The target is the FDX-ACB domain of the phenylalanine–tRNA ligase beta subunit from Bartonella henselae.

Target sequence: SSLQMVRRDFAFVVDKMVDSSLIVRAASGADKKLIHSVQVFDVFEDLSLGEEKKSVAIEVALQPIERTLTDEDIEELALKLVENVTRMTGASLR

Starting minibinder sequence: SRELVFRLVDLYVEEGDYEGAVQVLVDARRRAGPGDRELLGRLVEVTDEMPRPSAAIRSLSGARAEFPEDAEVFNEALPAKYAALAEDQAARR

This is the structural model for those sequences.
Amino acid sequence: SSLQMVRRDFAFVVDKMVDSSLIVRAASGADKKLIHSVQVFDVFEDLSLGEEKKSVAIEVALQPIERTLTDEDIEELALKLVENVTRMTGASLR
Amino acid sequence: SRELVFRLVDLYVEEGDYEGAVQVLVDARRRAGPGDRELLGRLVEVTDEMPRPSAAIRSLSGARAEFPEDAEVFNEALPAKYAALAEDQAARR
Repeated sequence: SSLQMVRRDFAFVVDKMVDSSLIVRAASGADKKLIHSVQVFDVFEDLSLGEEKKSVAIEVALQPIERTLTDEDIEELALKLVENVTRMTGASLR
Repeated sequence: SRELVFRLVDLYVEEGDYEGAVQVLVDARRRAGPGDRELLGRLVEVTDEMPRPSAAIRSLSGARAEFPEDAEVFNEALPAKYAALAEDQAARR
């Protein structure tokens, strides 16, 4: 496909015992058709969040298949992704 | 020389090539060795000028990975970048 890939960054706050791989799996599973890849680009234990919390930054790459994604399509995907990561990991949005 | 490194960094920043500026500083820090706070301080300043918070986070995270003995320098800068990223995410809702 020649459709442009769309990249979006997210940051989540989780218990520091939560494995980043679970965050990646939860994010990837939010839409297996559109989500091409999920990559962690930072993990940061910021004490201002609480002693047992960390921030995890991820990049989500969306690959359209049949048509270009509208802003609404991307927003709907982002809501599903946040919902799924929150449910599976206990995360809050950073 | 240190002065030439900083002048080159300034030129990269002027051109808007912030990642290039960071790379110059990383290379210079590699040559200077541990304990050179001035080069890392300038690196943090460059990340303050980056228009995208996620780019700043990537640069700080990469520098921390390469110079883990100086992790405190980068960890001190990161909370503001994460706060800025969170504001960008909220504005998109």

Every structure, contact and verdict below is a structure prediction model's computed opinion of the interface; none of it was measured in a laboratory.

## Design 1: Arg58→Leu, Asn75→Gln, Gln89→Arg

The starting minibinder is the first reference. Three of its residues change together. On helix 4, Arg58 forms salt bridges with the target's Asp9 and Glu59 and lies against Phe41. On helix 5, Asn75 rests on the target's Phe44, while Gln89 hydrogen-bonds to the backbone of Asp9 and touches Phe10.

The combination is predicted to impair binding severely, so the reference stands. The model offers no placement it trusts, which leaves the new contacts unknown. Leucine has no charge to offer Asp9 and Glu59, which may contribute, but the three edits cannot be separated here.

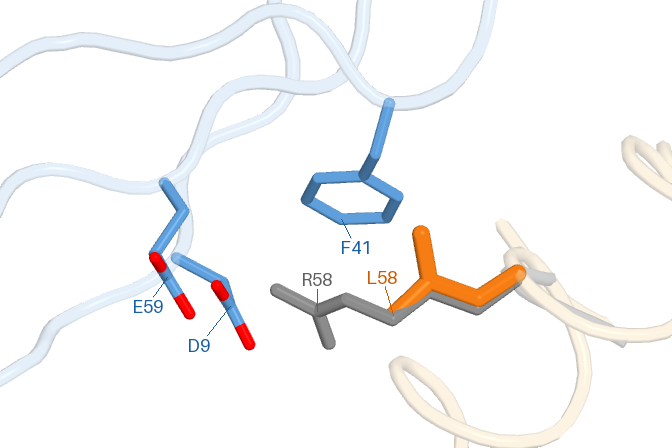
Arg58→Leu laid onto the earlier design's pose, with the old side chain in gray, the new one in orange, and the target's Asp9, Phe41 and Glu59 in blue. Only one of the repeated predictions is pictured each time, with dashes for its possible hydrogen bonds; a bond that most other predictions lack is treated as absent in the text.

## Design 2: Pro53→Tyr

Pro53 sits on helix 4 of the binder, next to Ser54, which does touch the target. Pro53 itself has no lasting contact with the target, and the edit replaces it with a larger, aromatic residue.

Binding is predicted to be strongly impaired, and the edit is dropped. No reliable arrangement of the two chains emerges. The contacts do not explain this result, since the original proline had none to lose.

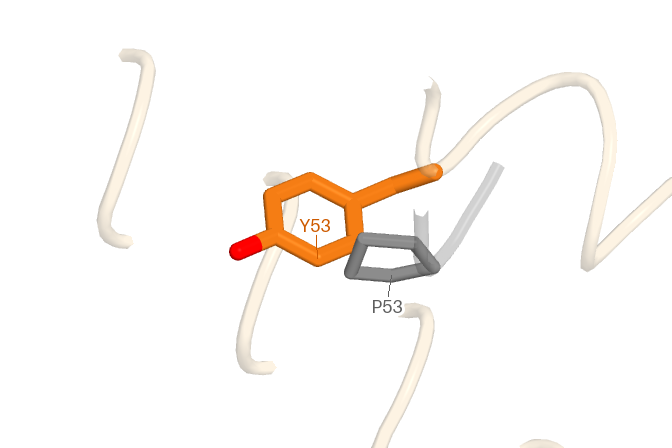
Pro53→Tyr, with no target residue close enough to be drawn.

## Design 3: Tyr82→Asn

Tyr82, on helix 5, is the broadest single contact in the reference. It lies against the target's Ala11, Asp42, Phe44, Ser55, Ala57 and Arg94, and also hydrogen-bonds to Asp42. Asparagine is polar but much smaller, and it has no aromatic ring.

The edit is predicted to impair binding by a wide margin, and the reference keeps its tyrosine. The predicted interface is too uncertain to read contacts from. A likely reason is size: asparagine is too small to cover the surface that tyrosine covered.

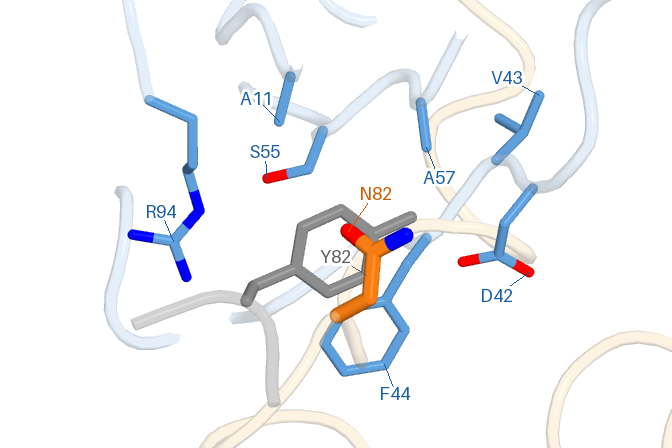
Tyr82→Asn laid onto the earlier design's pose, with the target's Ala11, Asp42, Val43, Phe44, Ser55, Ala57 and Arg94.

## Design 4: Leu85→Glu

Leu85 is one helical turn beyond Tyr82 on helix 5. In the reference it makes only slight contact with the target's Asp9 and Ala11. The edit exchanges a greasy side chain for a negatively charged one.

This too is predicted to impair binding strongly, so Leu85 stays. The model does not settle on a dependable interface. The probable problem is charge, because glutamate would bring a second negative group near Asp9.

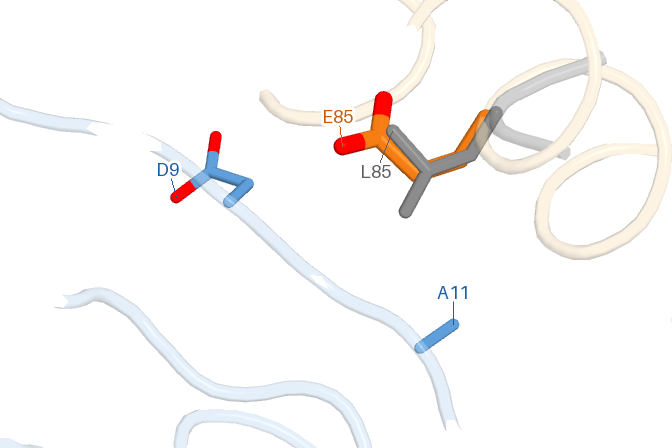
Leu85→Glu laid onto the earlier design's pose, with the target's Asp9 and Ala11.

## Design 5: Ser61→Leu

Ser61 lies on helix 4. Its small side chain hydrogen-bonds to the backbone of the target's Phe41 and to Asp42, and it also rests against Asp42. Leucine is larger and cannot hydrogen-bond through its side chain.

The predicted effect is a severe impairment, and serine is retained. With no trustworthy pose for the variant, its contacts remain unknown. The loss of hydrogen-bonding ability beside a charged aspartate is a plausible cause.

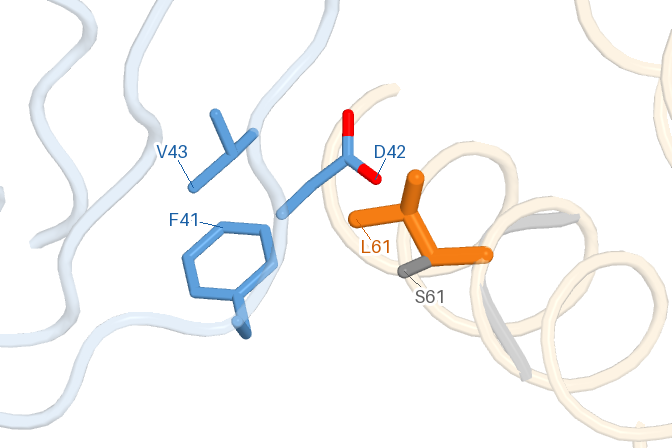
Ser61→Leu laid onto the earlier design's pose, with the target's Phe41, Asp42 and Val43.

## Design 6: Arg64→Val

Arg64 is also on helix 4, close to where Ser61 meets the target. It forms a salt bridge with Asp42 and hydrogen-bonds to the backbone of Val43. Valine is shorter, uncharged and nonpolar.

Binding is predicted to be greatly impaired, so the arginine remains in the reference. The model cannot place the variant with confidence. Valine can make neither of arginine's polar interactions, which probably matters next to Asp42.

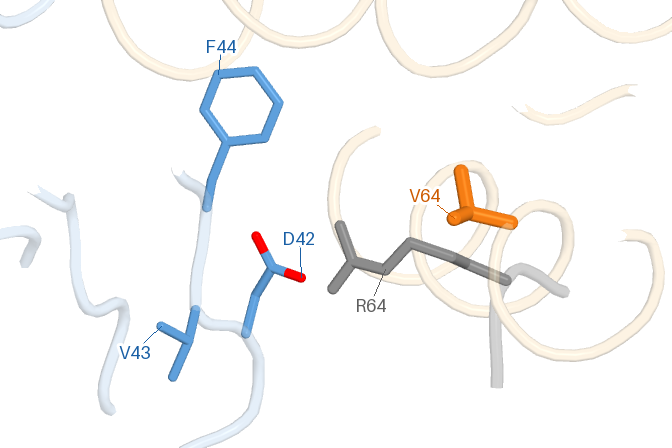
Arg64→Val, with the target's Asp42, Val43 and Phe44.

## Design 7: Ser61→Leu, Pro79→Arg, Tyr82→Leu

Ser61 again has its hydrogen bonds to Asp42 and the Phe41 backbone at stake. On helix 5, Pro79 lies against the target's Phe44 and Asp46, and Tyr82 makes its wide contact from Ala11 to Arg94, including the hydrogen bond to Asp42.

The set is predicted to impair binding strongly, and none of it is carried forward. No interface is resolved well enough to describe. The two leucines remove side chains that hydrogen-bonded to Asp42, a reasonable suspect, though the effect of Pro79→Arg cannot be isolated.

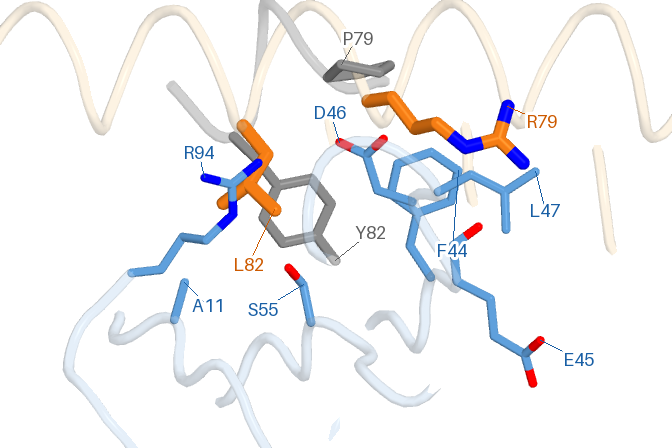
Tyr82→Leu and Pro79→Arg laid onto the earlier design's pose, with the target's Ala11, Phe44, Glu45, Asp46, Leu47, Ser55 and Arg94.

## Design 8: Ile57→Ser, Arg64→Phe, Leu78→Met

On helix 4, Ile57 touches the target's Phe41 and Asp42, while Arg64 holds its salt bridge with Asp42 and its hydrogen bond to the Val43 backbone. Leu78, on helix 5, rests on Phe44.

The triple edit is predicted to impair binding severely, leaving the reference as it was. Again the variant's contacts cannot be read. Phenylalanine lacks the charge that Arg64 presents to Asp42, which may be part of the reason; the separate shares of the three edits are unknown.

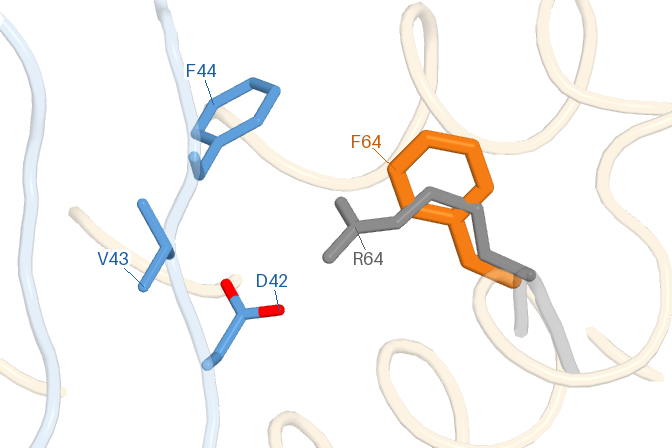
Arg64→Phe laid onto the earlier design's pose, with the target's Asp42, Val43 and Phe44.

## Design 9: Arg58→Lys

Here Arg58 changes alone. In the reference it pairs with both Asp9 and Glu59 of the target and lies against Phe41. Lysine keeps the positive charge but carries it on a different, slimmer head group.

Even this conservative edit is predicted to impair binding by a large margin, and Arg58 is kept. The model commits to no pose. Positive charge alone therefore seems not to be enough here, although the missing contacts leave the exact cause open.

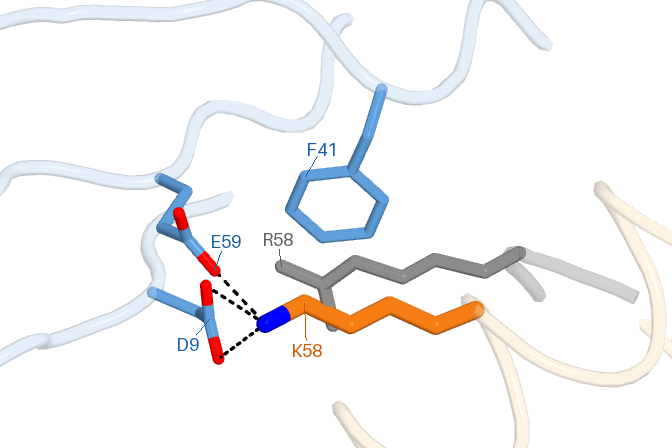
Arg58→Lys, with the target's Asp9, Phe41 and Glu59.

## Design 10: Tyr82→Arg

The reference still has Tyr82 on helix 5, spread over Ala11, Asp42, Phe44, Ser55, Ala57 and Arg94 and hydrogen-bonded to Asp42. Arginine gives up the aromatic ring but brings length and a positive charge.

This edit is predicted to improve binding and becomes part of the new reference. Arg82 forms a salt bridge with Asp42 and still touches Phe44, while its own backbone hydrogen-bonds to Arg94. Elsewhere, the binder's Arg52 gains salt bridges with Asp9 and Glu59, and Leu85 now lies on Phe41. Arg58 loses its bridge to Asp9, and Ser61 loses its contacts with Asp42. The likeliest benefit is the opposite charge now facing Asp42.

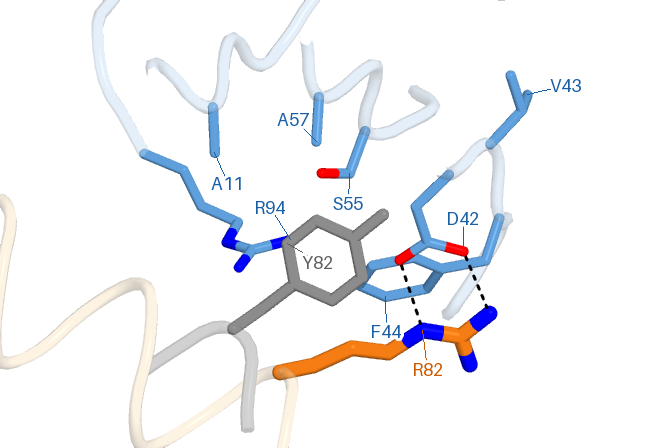
Tyr82→Arg, with the target's Ala11, Asp42, Val43, Phe44, Ser55, Ala57 and Arg94.

## Design 11: Arg58→Gly

In the new reference, Arg58 on helix 4 keeps its salt bridge with the target's Glu59 and hydrogen-bonds to Gln39. Glycine removes the side chain altogether.

The edit is predicted to impair binding strongly, so Arg58 stays once more. Gly58 has no lasting contact with the target. This fits a simple reading: without a side chain, nothing at this position can answer the negative charge of Glu59.

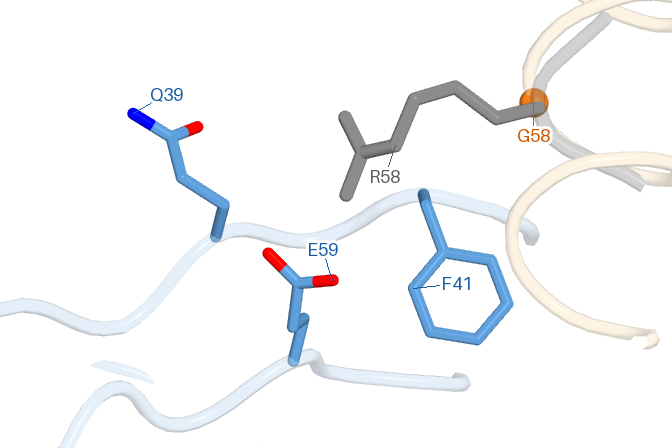
Arg58→Gly, with the target's Gln39, Phe41 and Glu59.

## Design 12: Glu45→Asp, Ile57→Val, Asn75→Asp

Two of these residues, Glu45 on helix 3 and Asn75 on helix 5, have no steady contact with the target in the current reference. Ile57, on helix 4, touches the target's Phe41 and Asp42. Valine is slightly smaller but equally greasy.

Together the edits are predicted to improve binding, and all three are carried forward. Val57 keeps the same two contacts, and the two new aspartates still touch nothing on the target. Ser61 regains its hydrogen bonds to Asp42 and the Phe41 backbone, while Arg52 loses its bridge to Glu59 and Ser54 its contact with Phe41. The contacts do not show which edit helps, so none can be credited alone.

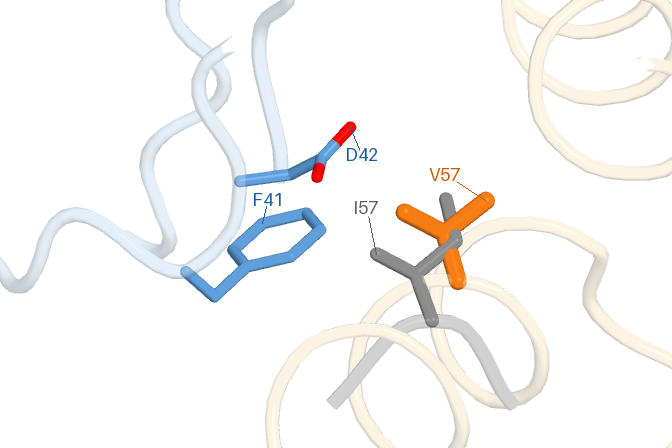
Ile57→Val, with the target's Phe41 and Asp42.

## Design 13: Ser61→Gly

Ser61 once more hydrogen-bonds to Asp42 and to the backbone of Phe41, and rests on Asp42. Glycine takes away only a small side chain, but that side chain makes the hydrogen bonds.

The predicted result is a severe impairment, and the reference keeps Ser61. Gly61 makes no lasting contact. Ser54 picks up contact with Phe41, but Gln89 loses a hydrogen bond to the backbone of Arg94. The loss of serine's polar group is the probable cause.

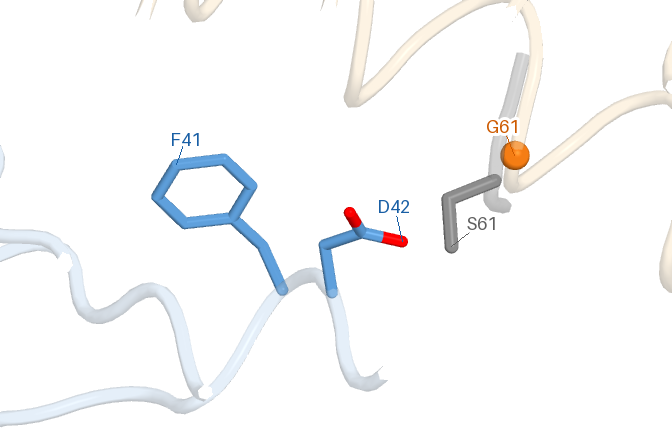
Ser61→Gly, with the target's Phe41 and Asp42.

## Design 14: Leu85→Phe

Leu85, on helix 5, now rests on the target's Phe41 alone. Phenylalanine is still greasy, but it is larger and aromatic.

The edit is predicted to improve binding greatly, and Phe85 joins the reference. The new ring touches Asp9, Phe10, Ala11, Phe41 and Ala57, a far wider patch than leucine reached. One hydrogen bond, from Arg93 to the backbone of Arg94, is lost. The gain plausibly comes from the larger nonpolar surface set against a mostly nonpolar part of the target.

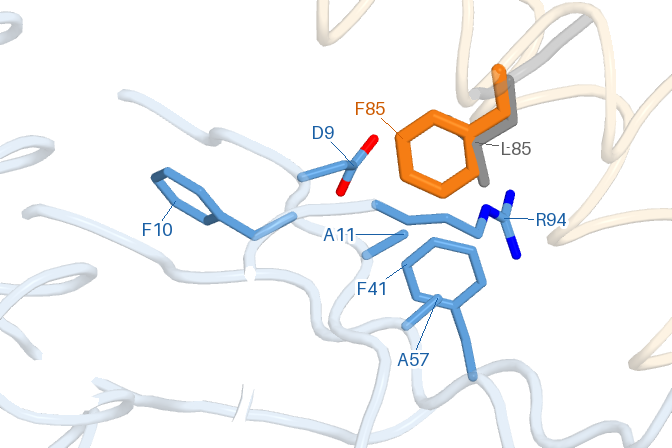
Leu85→Phe, with the target's Asp9, Phe10, Ala11, Phe41, Ala57 and Arg94.

## Design 15: Ser61→Arg

Ser61 still makes its hydrogen bonds to Asp42 and the Phe41 backbone. Arginine adds bulk and a positive charge beside that aspartate.

Despite the apparent match of charges, the edit is predicted to impair binding strongly and is not kept. Arg61 does form a salt bridge with Asp42, along with a hydrogen bond to the backbone of Val43. Around it, however, Ser54 loses contact with Asp9, Phe85 loses Phe10, and Arg82 loses its backbone hydrogen bond to Arg94. Ser54 gains Phe41, and Gln89 gains the backbone of Asp9. Arginine may simply be too large for this spot.

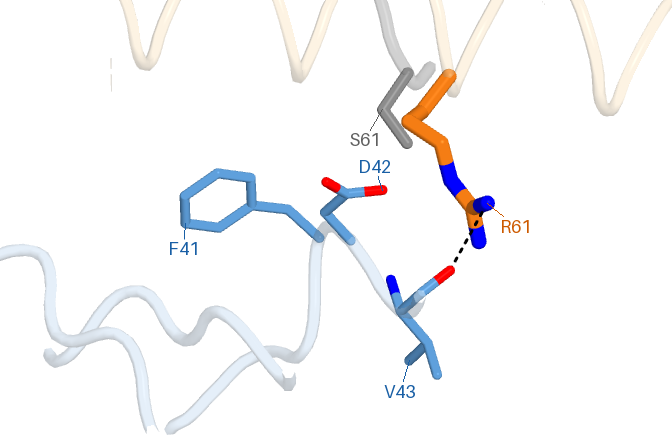
Ser61→Arg, with the target's Phe41, Asp42 and Val43.

## Design 16: Gln89→Tyr

Gln89 is near the end of helix 5. In the reference it hydrogen-bonds to the backbone of the target's Ala11 and touches Ala11 and Leu93. Tyrosine is larger and aromatic.

The edit is predicted to impair binding, though less drastically than many others, and Gln89 stays. Tyr89 keeps only its contact with Leu93, and neighboring Arg93 lets go of that same leucine. The lost hydrogen bond to Ala11 is a likely part of the cost.

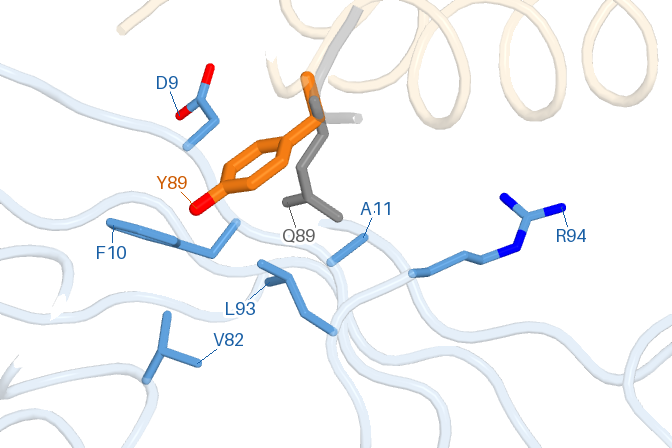
Gln89→Tyr, with the target's Asp9, Phe10, Ala11, Val82, Leu93 and Arg94.

## Design 17: Ser54→Arg, Arg82→Lys, Phe85→Asn

Ser54, on helix 4, hydrogen-bonds to the target's Asp9 and rests on it. On helix 5, Arg82 bridges to Asp42, touches Phe44 and hydrogen-bonds through its backbone to Arg94, while Phe85 covers the patch from Asp9 to Ala57.

The three edits are predicted to impair binding severely, and all are set aside. The model finds no pose worth trusting. Replacing Phe85 with small, polar asparagine would remove much nonpolar contact, which may weigh heavily, but the individual effects remain tangled.

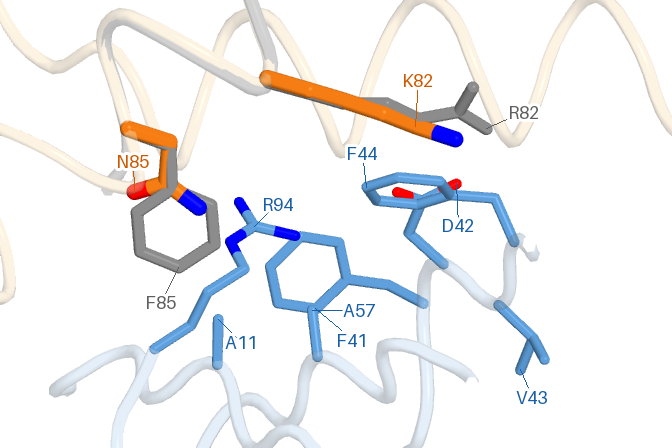
Phe85→Asn and Arg82→Lys laid onto the earlier design's pose, with the target's Ala11, Phe41, Asp42, Val43, Phe44, Ala57 and Arg94.

## Design 18: Arg82→Glu

Arg82 changes alone this time. In the reference it holds the salt bridge with Asp42, the contact with Phe44 and the backbone hydrogen bond to Arg94. Glutamate reverses the charge.

The edit is predicted to impair binding strongly, and the reference remains unchanged. The variant's contacts cannot be read with any assurance. Repulsion between glutamate and the target's Asp42 is the most natural explanation.

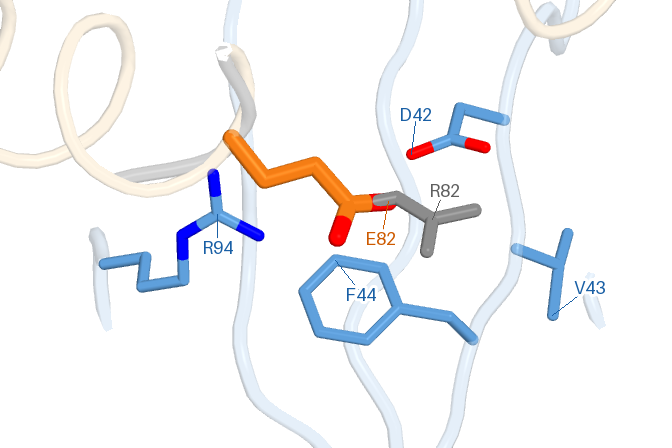
Arg82→Glu laid onto the earlier design's pose, with the target's Asp42, Val43, Phe44 and Arg94.

## The final design

The best design is the one that took on Phe85. It differs from the starting minibinder by Glu45→Asp, Ile57→Val, Asn75→Asp, Tyr82→Arg and Leu85→Phe. It is predicted to bind far better than the start, and the model is confident of its interface.

Final sequence: SRELVFRLVDLYVEEGDYEGAVQVLVDARRRAGPGDRELLGRLVDVTDEMPRPSAAVRSLSGARAEFPEDAEVFDEALPAKRAAFAEDQAARR

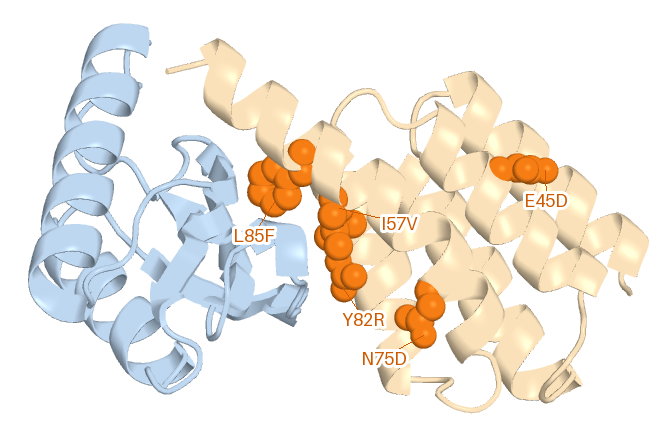
The whole final complex, with the target in pale blue, the binder in pale orange, and the side chains that differ from the start as orange spheres.

## What this target wants from a binder

The predictions favor two neighboring helices that combine a nonpolar center with well-placed polar contacts. Position 85 carries the center. A large aromatic side chain suits the patch formed by Phe10, Ala11, Phe41 and Ala57; leucine is acceptable but weaker, and glutamate is strongly disfavored. Asparagine also appears in a failed design there, but only alongside other edits.

Asp42 calls for a positive partner at position 82. Arginine is favored over tyrosine, while asparagine and glutamate are poor choices; lysine and leucine were tried only in combinations, so their own effects are uncertain. Arg64 also faces Asp42 and is best left alone, since valine fails there.

Position 61 wants to stay small and able to hydrogen-bond. Leucine, glycine and arginine all do badly, so adding charge near Asp42 does not help everywhere. Position 58 wants arginine itself to face Asp9 and Glu59, as neither lysine nor glycine replaces it.

At position 57, a compact greasy residue keeps the contacts with Phe41 and Asp42, though valine's own benefit over isoleucine is unproven. Gln89 is preferred to tyrosine near Ala11 and Leu93. Finally, Pro53 deserves caution: it touches nothing on the target, yet tyrosine there is predicted to be very costly, for reasons the contacts do not reveal.